The target is large ribosomal subunit protein uL18c from Florideophyceae: MKKKIKVTIERPRLYVFKSNKHIYAQIIDDINCKILLSSSSISKELKNQIKSGANCQTAHIVGQNIAIKSKKHGINQIVFDRGQRPYHGRVQAVADAARQEGLIF

The starting nanobody, numbered sequentially like the target, is: EVQLVESGGGLVQPGGSLTLSCAASGFTFSDYNMAWYRQAPGKKRELVAFIHGVGGTNYMDSVKGRFTISRDNAKNSVYLQMNSLRAEDTAVYYCAAQGEDEIEPSWGQGTLVTVSS

Predicted starting complex, target first:
């Protein structure tokens, strides 16, 4: 069952999506319909930390990075959006890392 | 300074096609994510398509299968191929450049697309 997502300007949506080789995370302002921040397994700033593109270790690094950038810009609370994906594996690793870095959700 | 210049807008019949182009300068193009947004009269600006510096893409649901975003890093350009156009696609289309650590995109001036029945 798809979870209802309630976002505000102060609590933007953390959306995680993946391709065959890469993991992406975006902070999305659904009120103003724009992307605020992004991170991925192919982000230049993470190049030296990531050896392969789509595993749970990589997902953790991406989750850590998006959380650090969010907090730099005053975004401390988010609504997590896993889409229709189950909450486990790489999606969970992104969320767990973001919580460990201090995002509240 | 980031400069973005859109072109390719115009009047087209429903079911028709247009290609929008955006020429970028003033930054290291391959380091930036690029996007197309649109704003219809009386509506807020909304994301249409997004492309990461090295190829990951995302689209709004209403344009999936009809629109394709692409980029040519050698030409510092981003494109939006729009097929099967509908009246609801009528809007000013904006090219946007956004570093991954930037809250606000840099915007182009916009190019008008009118789909007239």
């Amino acid at each position: 069952m798809k979870k209802k997502i309630k976002v505000t300007i102060e609590r933007p949506r953390l959306y995680v999506f993946k391709s065959n080789k890469h993991i992406y995370a975006q902070i999305i302002d659904d009120i103003n319909c724009k992307i605020l921040l992004s991170s991925s397994s192919i982000s230049k700033e993470l190049k030296n930390q990531i050896k392969s593109g789509a595993n749970c270790q990589t997902a953790h690094i991406v989750g850590q990075n998006i959380a650090i950038k969010s907090k730099k810009h005053g975004i401390n609370q988010i609504v997590f959006d896993r889409g229709q994906r189950p909450y486990h594996g790489r999606v969970q690793a992104v969320a767990d890392a973001a919580r460990q870095e201090g995002l509240i959700f | 300074e980031v400069q973005l210049v859109e072109s390719g807008g115009g009047l087209v019949q429903p079911g028709g096609s247009l290609t929008l182009s955006c020429a970028a300068s003033g930054f290291t193009f391959s380091d930036y994510n690029m996007a197309w947004y649109r704003q219809a009269p009386g509506k807020k600006r909304e994301l249409v398509a997004f492309i990461h510096g090295v190829g990951g893409t995302n689209y709004m649901d209403s344009v999936k299968g009809r629109f394709t975003i692409s980029r040519d890093n050698a030409k510092n350009s981003v494109y939006l191929q729009m097929n099967s156009l509908r009246a609801e696609d009528t809007a000013v289309y904006y090219c946007a450049a956004q570093g991954e650590d930037e809250i606000e995109p840099s915007w182009g001036q916009g190019t008008l697309v009118t789909v007239s029945s």

All structures and binding outcomes here are computed predictions, not measurements.

Binder N33 hydrogen-bonds to target S38, G56 grazes target Y24, and D101 touches target K69, salt-bridges K72 and hydrogen-bonds to H73. Do the swaps N33H, G56Q and D101H weaken or strengthen the predicted grip?

They weaken it, so the starting design remains the current lead. No reliable pose emerges to show which swap is responsible.

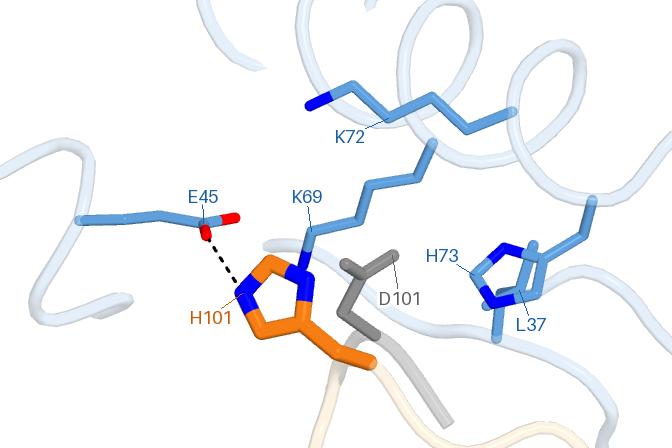
D101H is shown near target K69, K72 and H73, with the old side chain gray, the new one orange and target residues blue. In every panel, a dashed line is a polar contact in that particular model; only those that persist from model to model count as bonds in the text.

Binder G56, in CDR2, only brushes target Y24. Does predicted binding get worse or better with G56A?

Better, and the swap is kept. A56 rests against target Y24, and binder N58 gains a hydrogen bond to target Q26. The added methyl probably fills a small gap beside the ring.

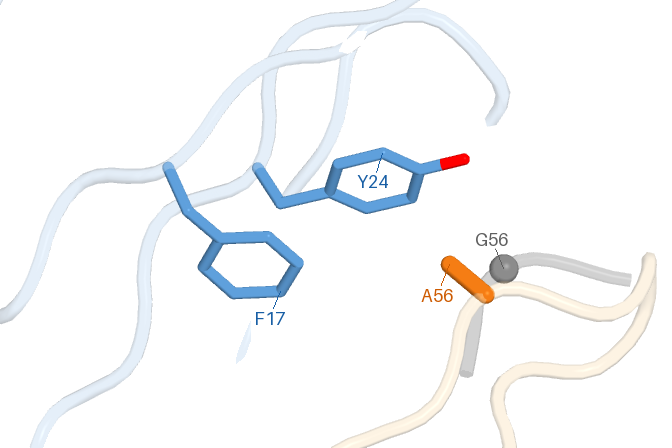
G56A is shown beside target F17 and Y24.

Binder D31 salt-bridges target K44, V54 touches target I42, and N58 contacts target F17 and Q26. With D31Q, V54Y and N58L, is this a better predicted binder than the current lead?

Yes, and all three carry forward. Q31 touches target K44 without the salt bridge, Y54 stays on target I42, L58 meets target Y15, and binder H52 gains target Q26. Leucine may suit this aromatic patch, though this trial cannot separate the swaps.

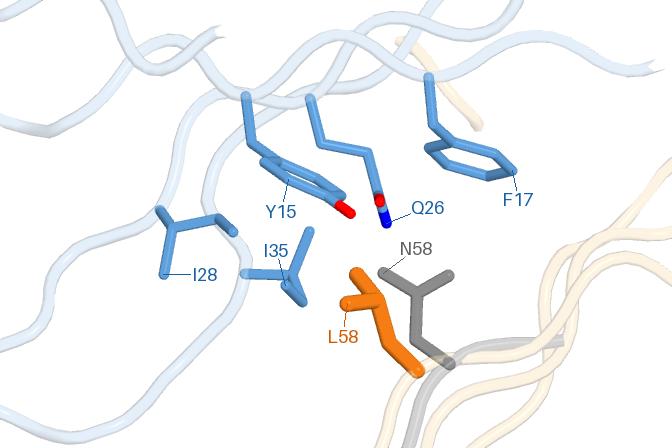
N58L is shown with target Y15, F17 and Q26.

Binder L58 now lies against target Y15. Is L58N alone predicted to favour binding or disfavour it?

It disfavours it, so leucine stays. N58 hydrogen-bonds to target Q26 but leaves Y15, while binder A56 and E100 lose packing against target F17 and S38, respectively. Nonpolar contact seems worth more here than the hydrogen bond.

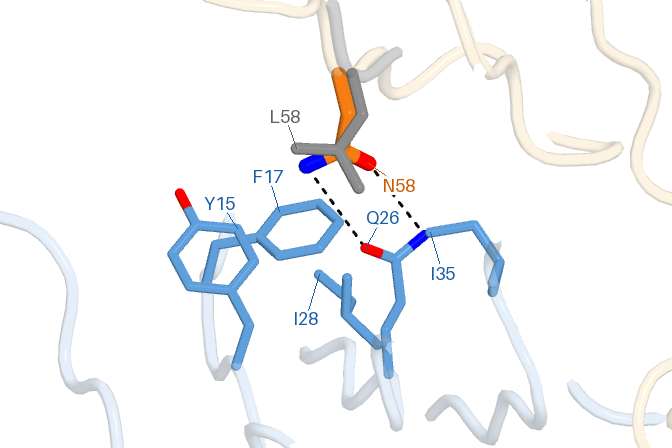
L58N is shown with target Y15, F17 and Q26.

Binder Q31 touches target K44, Y54 touches target I42, and I103 in CDR3 lies against target L36, L37 and H73. Do Q31D, Y54G and I103T weaken or strengthen the modelled grip?

They strengthen it, and this becomes the current lead. D31 regains its salt bridge to target K44, G54 only skims target I42, and T103 keeps target L37 and H73. The charge pair may outweigh the lost packing, but no swap is isolated.

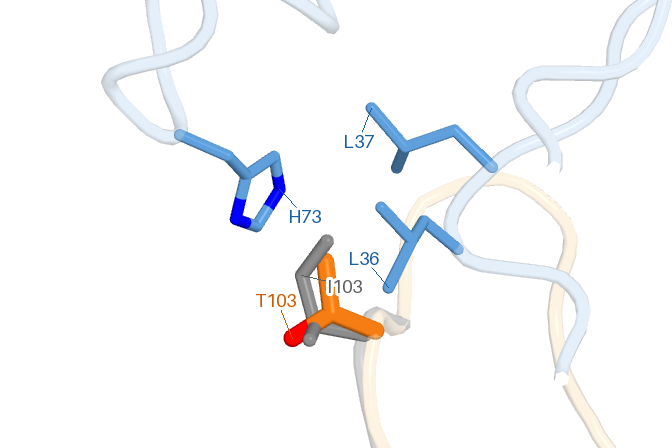
I103T is shown beside target L36, L37 and H73.

In CDR3, Q98 hydrogen-bonds to the backbone of target I35, D101 salt-bridges target K72, and T103 touches target L37 and H73. Does predicted binding get worse or better with Q98F, D101Q and T103I?

Worse. F98 merely leans on target I35, Q101 loses the salt bridge and bonds to target E45, and I103 adds target L36. Binder E100 loses its bonds to target S38 and S43. The extra packing probably cannot repay the lost polar contacts.

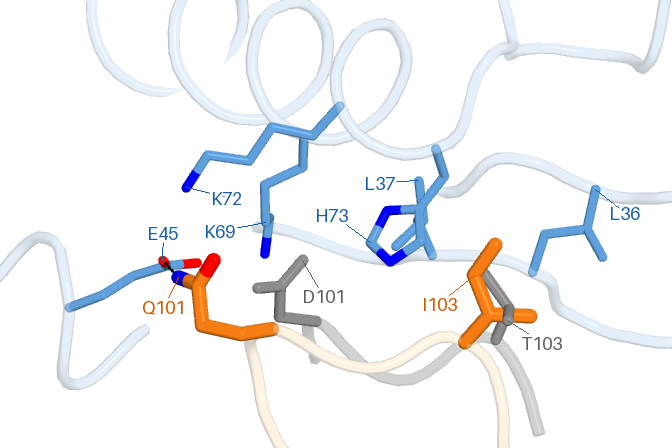
T103I and D101Q are shown with target L36, E45, K72 and H73.

Binder A56 touches target F17 and Y24, L58 covers target Y15, F17 and Q26, and T103 meets target L37 and H73. Is a version with A56G, L58N and T103I expected to outdo the current lead?

No, it is a poorer predicted binder. G56 makes a backbone hydrogen bond to target Y24, N58 bonds to target Q26, and I103 adds target L36. Lost packing on the aromatic patch is a plausible cause.

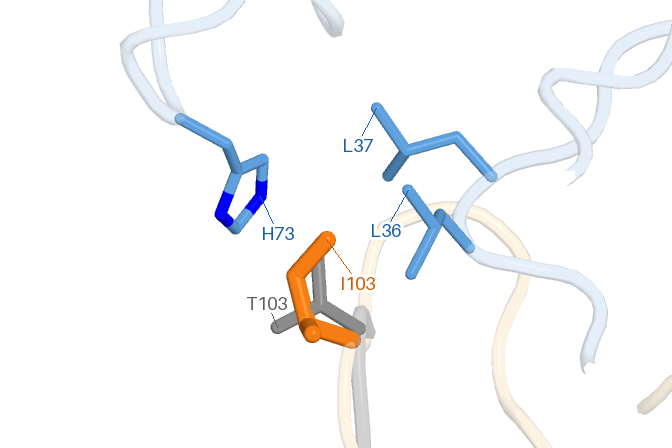
T103I is shown beside target L36, L37 and H73.

Binder N33 bonds to target S38, L58 covers the aromatic patch, and E104 salt-bridges target K34. Do N33Q, L58F and E104W favour or disfavour predicted binding?

They strongly disfavour it. The pose shifts: Q33 bonds to target Q26, F58 meets target R13, Y15 and I28, and W104 finds no lasting partner. Binder D31 loses its salt bridge, and framework Y37 leaves target K34 and I35. The larger side chains may not fit the original orientation.

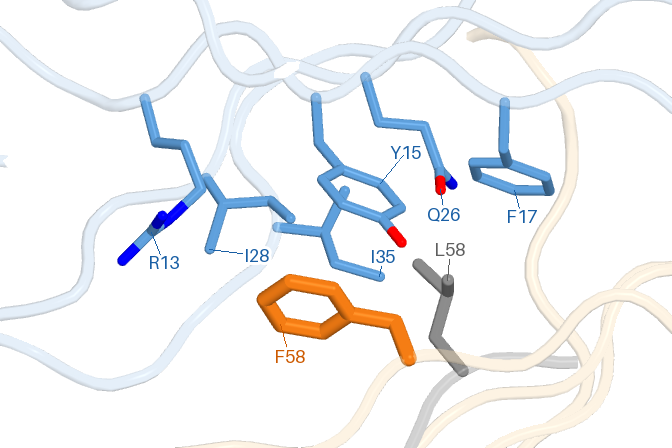
L58F is shown with target R13, Y15, F17 and I28.

In the current lead, L58 spans target Y15, F17 and Q26. Does L58N weaken or strengthen the predicted grip in this background?

It weakens it greatly. N58 hardly reaches target Y15 and Q26, which supports the inference that this patch needs leucine's nonpolar bulk.

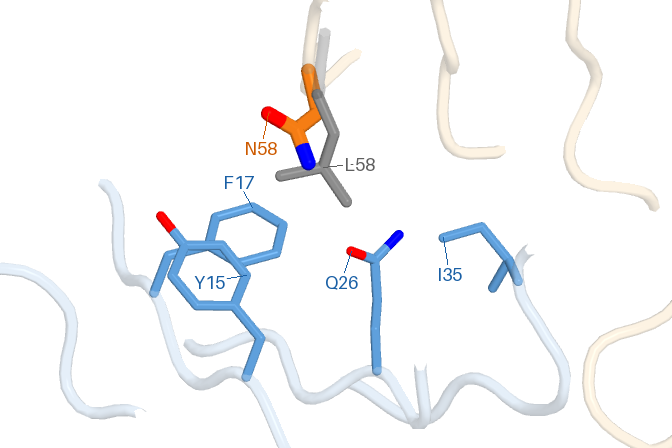
L58N is shown near target Y15, F17, Q26 and I35.

Binder E100 pairs backbones with target S38 and bonds to S43, but sits near the target's like-charged E45. Does modelled binding get worse or better with E100R?

Far worse. R100 makes only a backbone hydrogen bond with target K69. Losing both serines apparently costs more than relieving the repulsion gains.

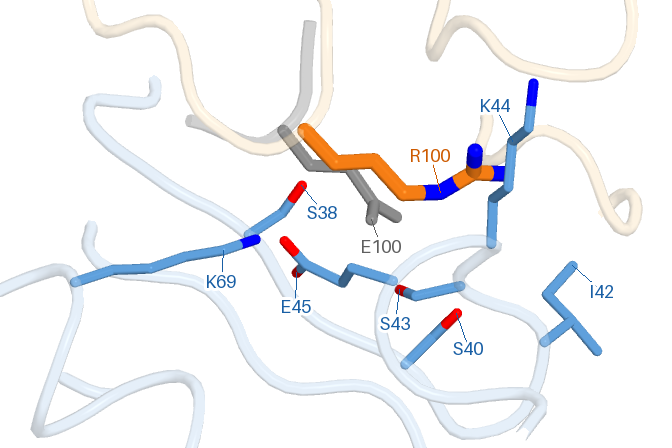
E100R is shown with target S38, S43, E45 and K69.

Binder F50 rests on target I35, D101 engages target K69, K72 and H73, and T103 touches target L37 and H73. Do F50V, D101T and T103H make a better predicted binder than the current lead?

No, a far poorer one. The binder cannot be placed with confidence, so contacts offer no explanation.

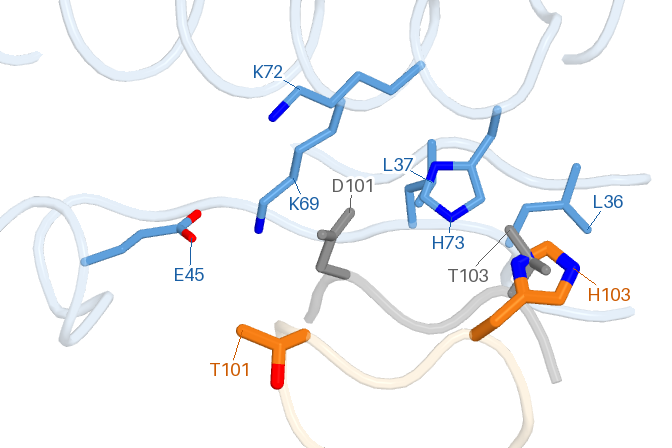
T103H and D101T are shown near target L37, K69, K72 and H73.

Binder T57 grazes target F17, L58 covers the aromatic patch, and E102 brushes target L36 and L37. Do T57F, L58V and E102V favour or disfavour computed binding?

They strongly disfavour it. F57 still only grazes target F17, and V58 keeps just target Y15, although V102 pairs backbones with target L36 and touches L37 and H73. Valine may be too short at 58, but the other swaps could contribute.

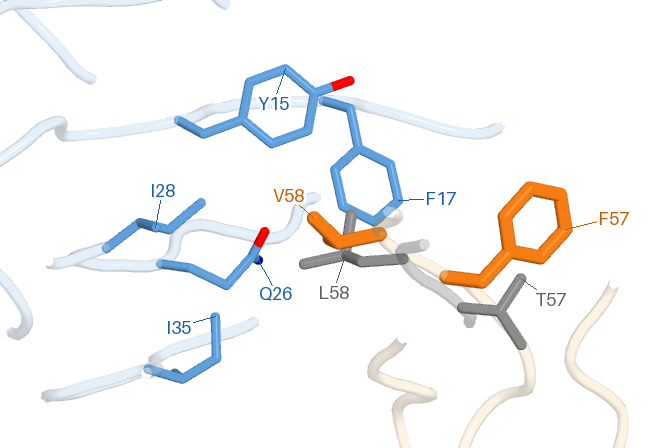
L58V and T57F are shown with target Y15, F17 and Q26.

Binder D31 salt-bridges target K44, Q98 bonds to target I35, and T103 meets target L37 and H73. Do D31L, Q98E and T103I weaken or strengthen the predicted grip?

They weaken it greatly. L31 touches target K44 without pairing charges, E98 bonds to target S38 instead, and I103 adds target L36. Binder E100 loses its backbone bond to target S38, and L58 leaves target F17 and Q26. Rearranged polar contacts may unsettle the wider interface.

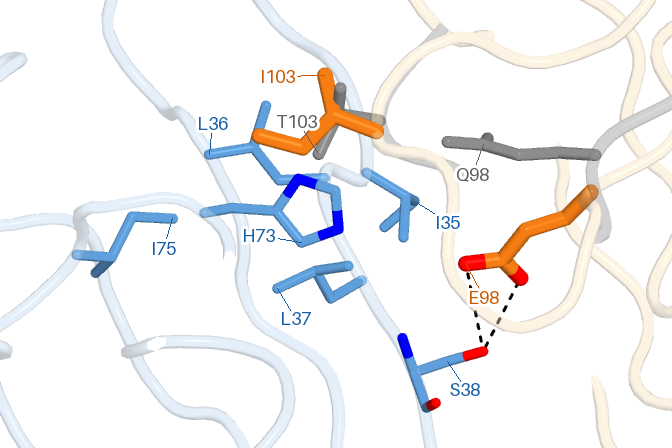
T103I and Q98E are shown with target I35, L36, S38 and H73.

Binder E100 holds target S38 and S43, D101 salt-bridges target K72, and E102 skims target L36 and L37. Does predicted binding get worse or better with E100Q, D101L and E102F?

Far worse, and no dependable pose emerges. Removing this acidic stretch may cost CDR3 its anchoring, but there are no contacts to confirm that.

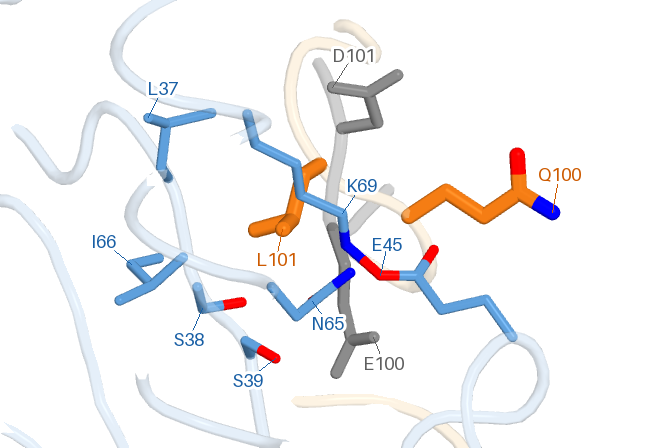
E100Q and D101L are shown near target S38, E45 and K69.

Binder H52 touches target Y24 and bonds to Q26, G99 has no stable partner, and T103 meets target L37 and H73. Do H52M, G99L and T103L give a better predicted binder than the current lead?

No, they are about on par, and the lead stays. M52 touches target F17 and Y24, L99 remains unengaged, and L103 adds target L36. Binder E100 gains a salt bridge to target K69, while L58 loses target F17 and Q26. Gains and losses may cancel.

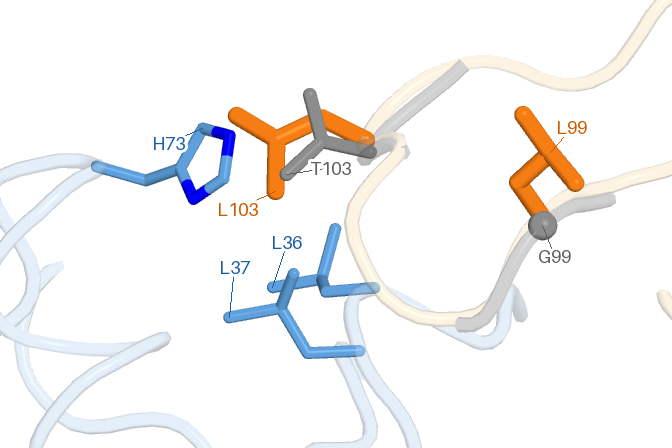
T103L and G99L are shown with target L36, L37 and H73.

In CDR2, G53 makes no lasting contact, G54 skims target I42, and A56 touches target F17 and Y24. Do G53I, G54V and A56G favour or disfavour predicted binding?

They strongly disfavour it. I53 and V54 both meet target I42, and V54 adds target H22 and Y24, but G56 scarcely reaches that tyrosine. Binder H52 loses target Q26, and L58 loses target Y15. The redistributed bulk may pull the loop off the aromatic patch.

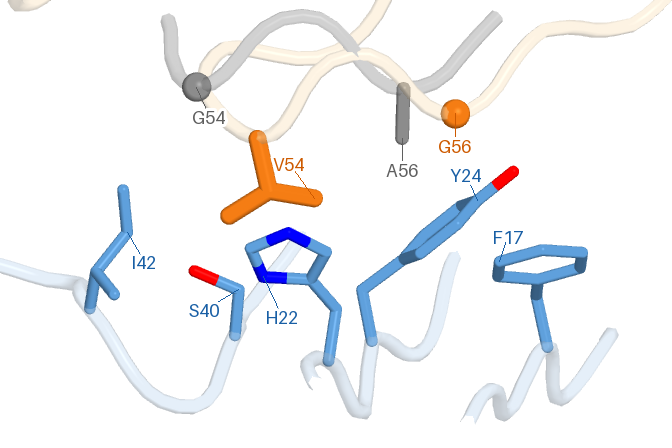
G54V and A56G are shown with target F17, H22, Y24 and I42.

Binder Q98 hydrogen-bonds to the backbone of target I35. Does Q98V weaken or strengthen the modelled grip?

It weakens it greatly. V98 has no steady partner, and binder N33, Y37 and K44 lose hydrogen bonds to target S38, I35 and I31, respectively. Glutamine's long, polar side chain probably helps align the binder along this strand.

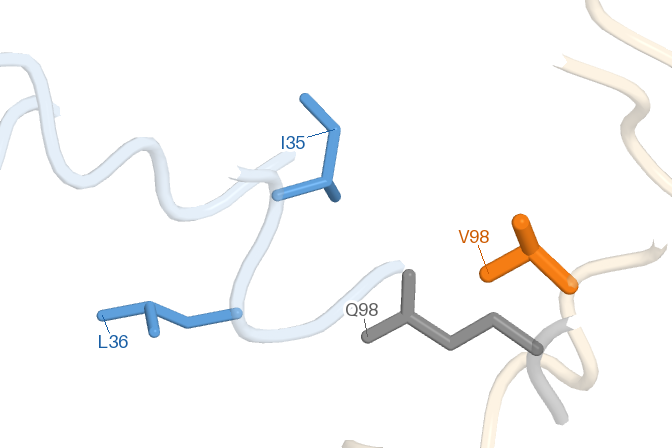
Q98V is shown beside target I35 and L36.

Binder E102 only brushes target L36 and L37. Does predicted binding get worse or better with E102W?

Far worse. W102 lies against target L36, L37, H73 and I75, but binder L58 loses target F17 and Q26, and D101 loses its backbone bond to target H73. Fitting the large ring seems to displace more valuable contacts.

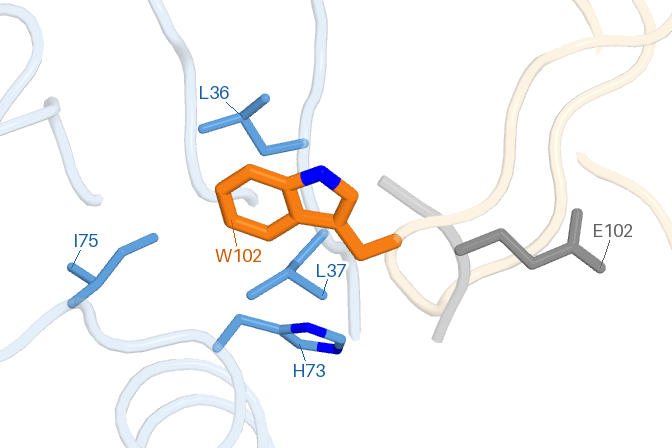
E102W is shown with target L36, L37, H73 and I75.

The best design overall comes from the fifth trial and differs from the start by V54G, G56A, N58L and I103T. It is predicted to bind far better than the start, with moderate confidence in its interface: EVQLVESGGGLVQPGGSLTLSCAASGFTFSDYNMAWYRQAPGKKRELVAFIHGGGATLYMDSVKGRFTISRDNAKNSVYLQMNSLRAEDTAVYYCAAQGEDETEPSWGQGTLVTVSS

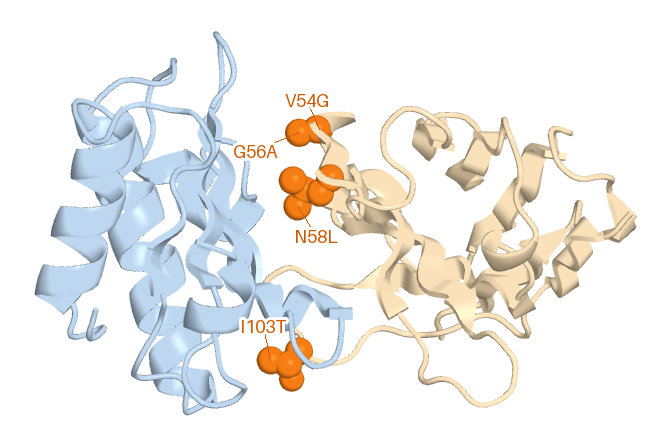
The whole final complex is shown with the target pale blue, the binder pale orange and side chains that differ from the start as orange spheres.

On the target's Y15, F17 and Y24 patch, the predictions favour modest nonpolar side chains: alanine at binder position 56 and leucine at 58, each supported by single swaps. Along the target stretch from C33 to S43, they favour the hydrogen bonds of binder Q98 and E100, accompanied by N33, Y37 and L47, with F50 against target I35.

The favoured design also pairs acidic binder residues D31, D101 and E104 with target K44, K72 and K34, respectively, and has small residues at 54 and 103, though these positions change only in combinations. The predictions argue against asparagine at 58, valine at 98, arginine at 100 and tryptophan at 102, and more broadly against adding hydrophobic bulk at the expense of existing hydrogen bonds and salt bridges.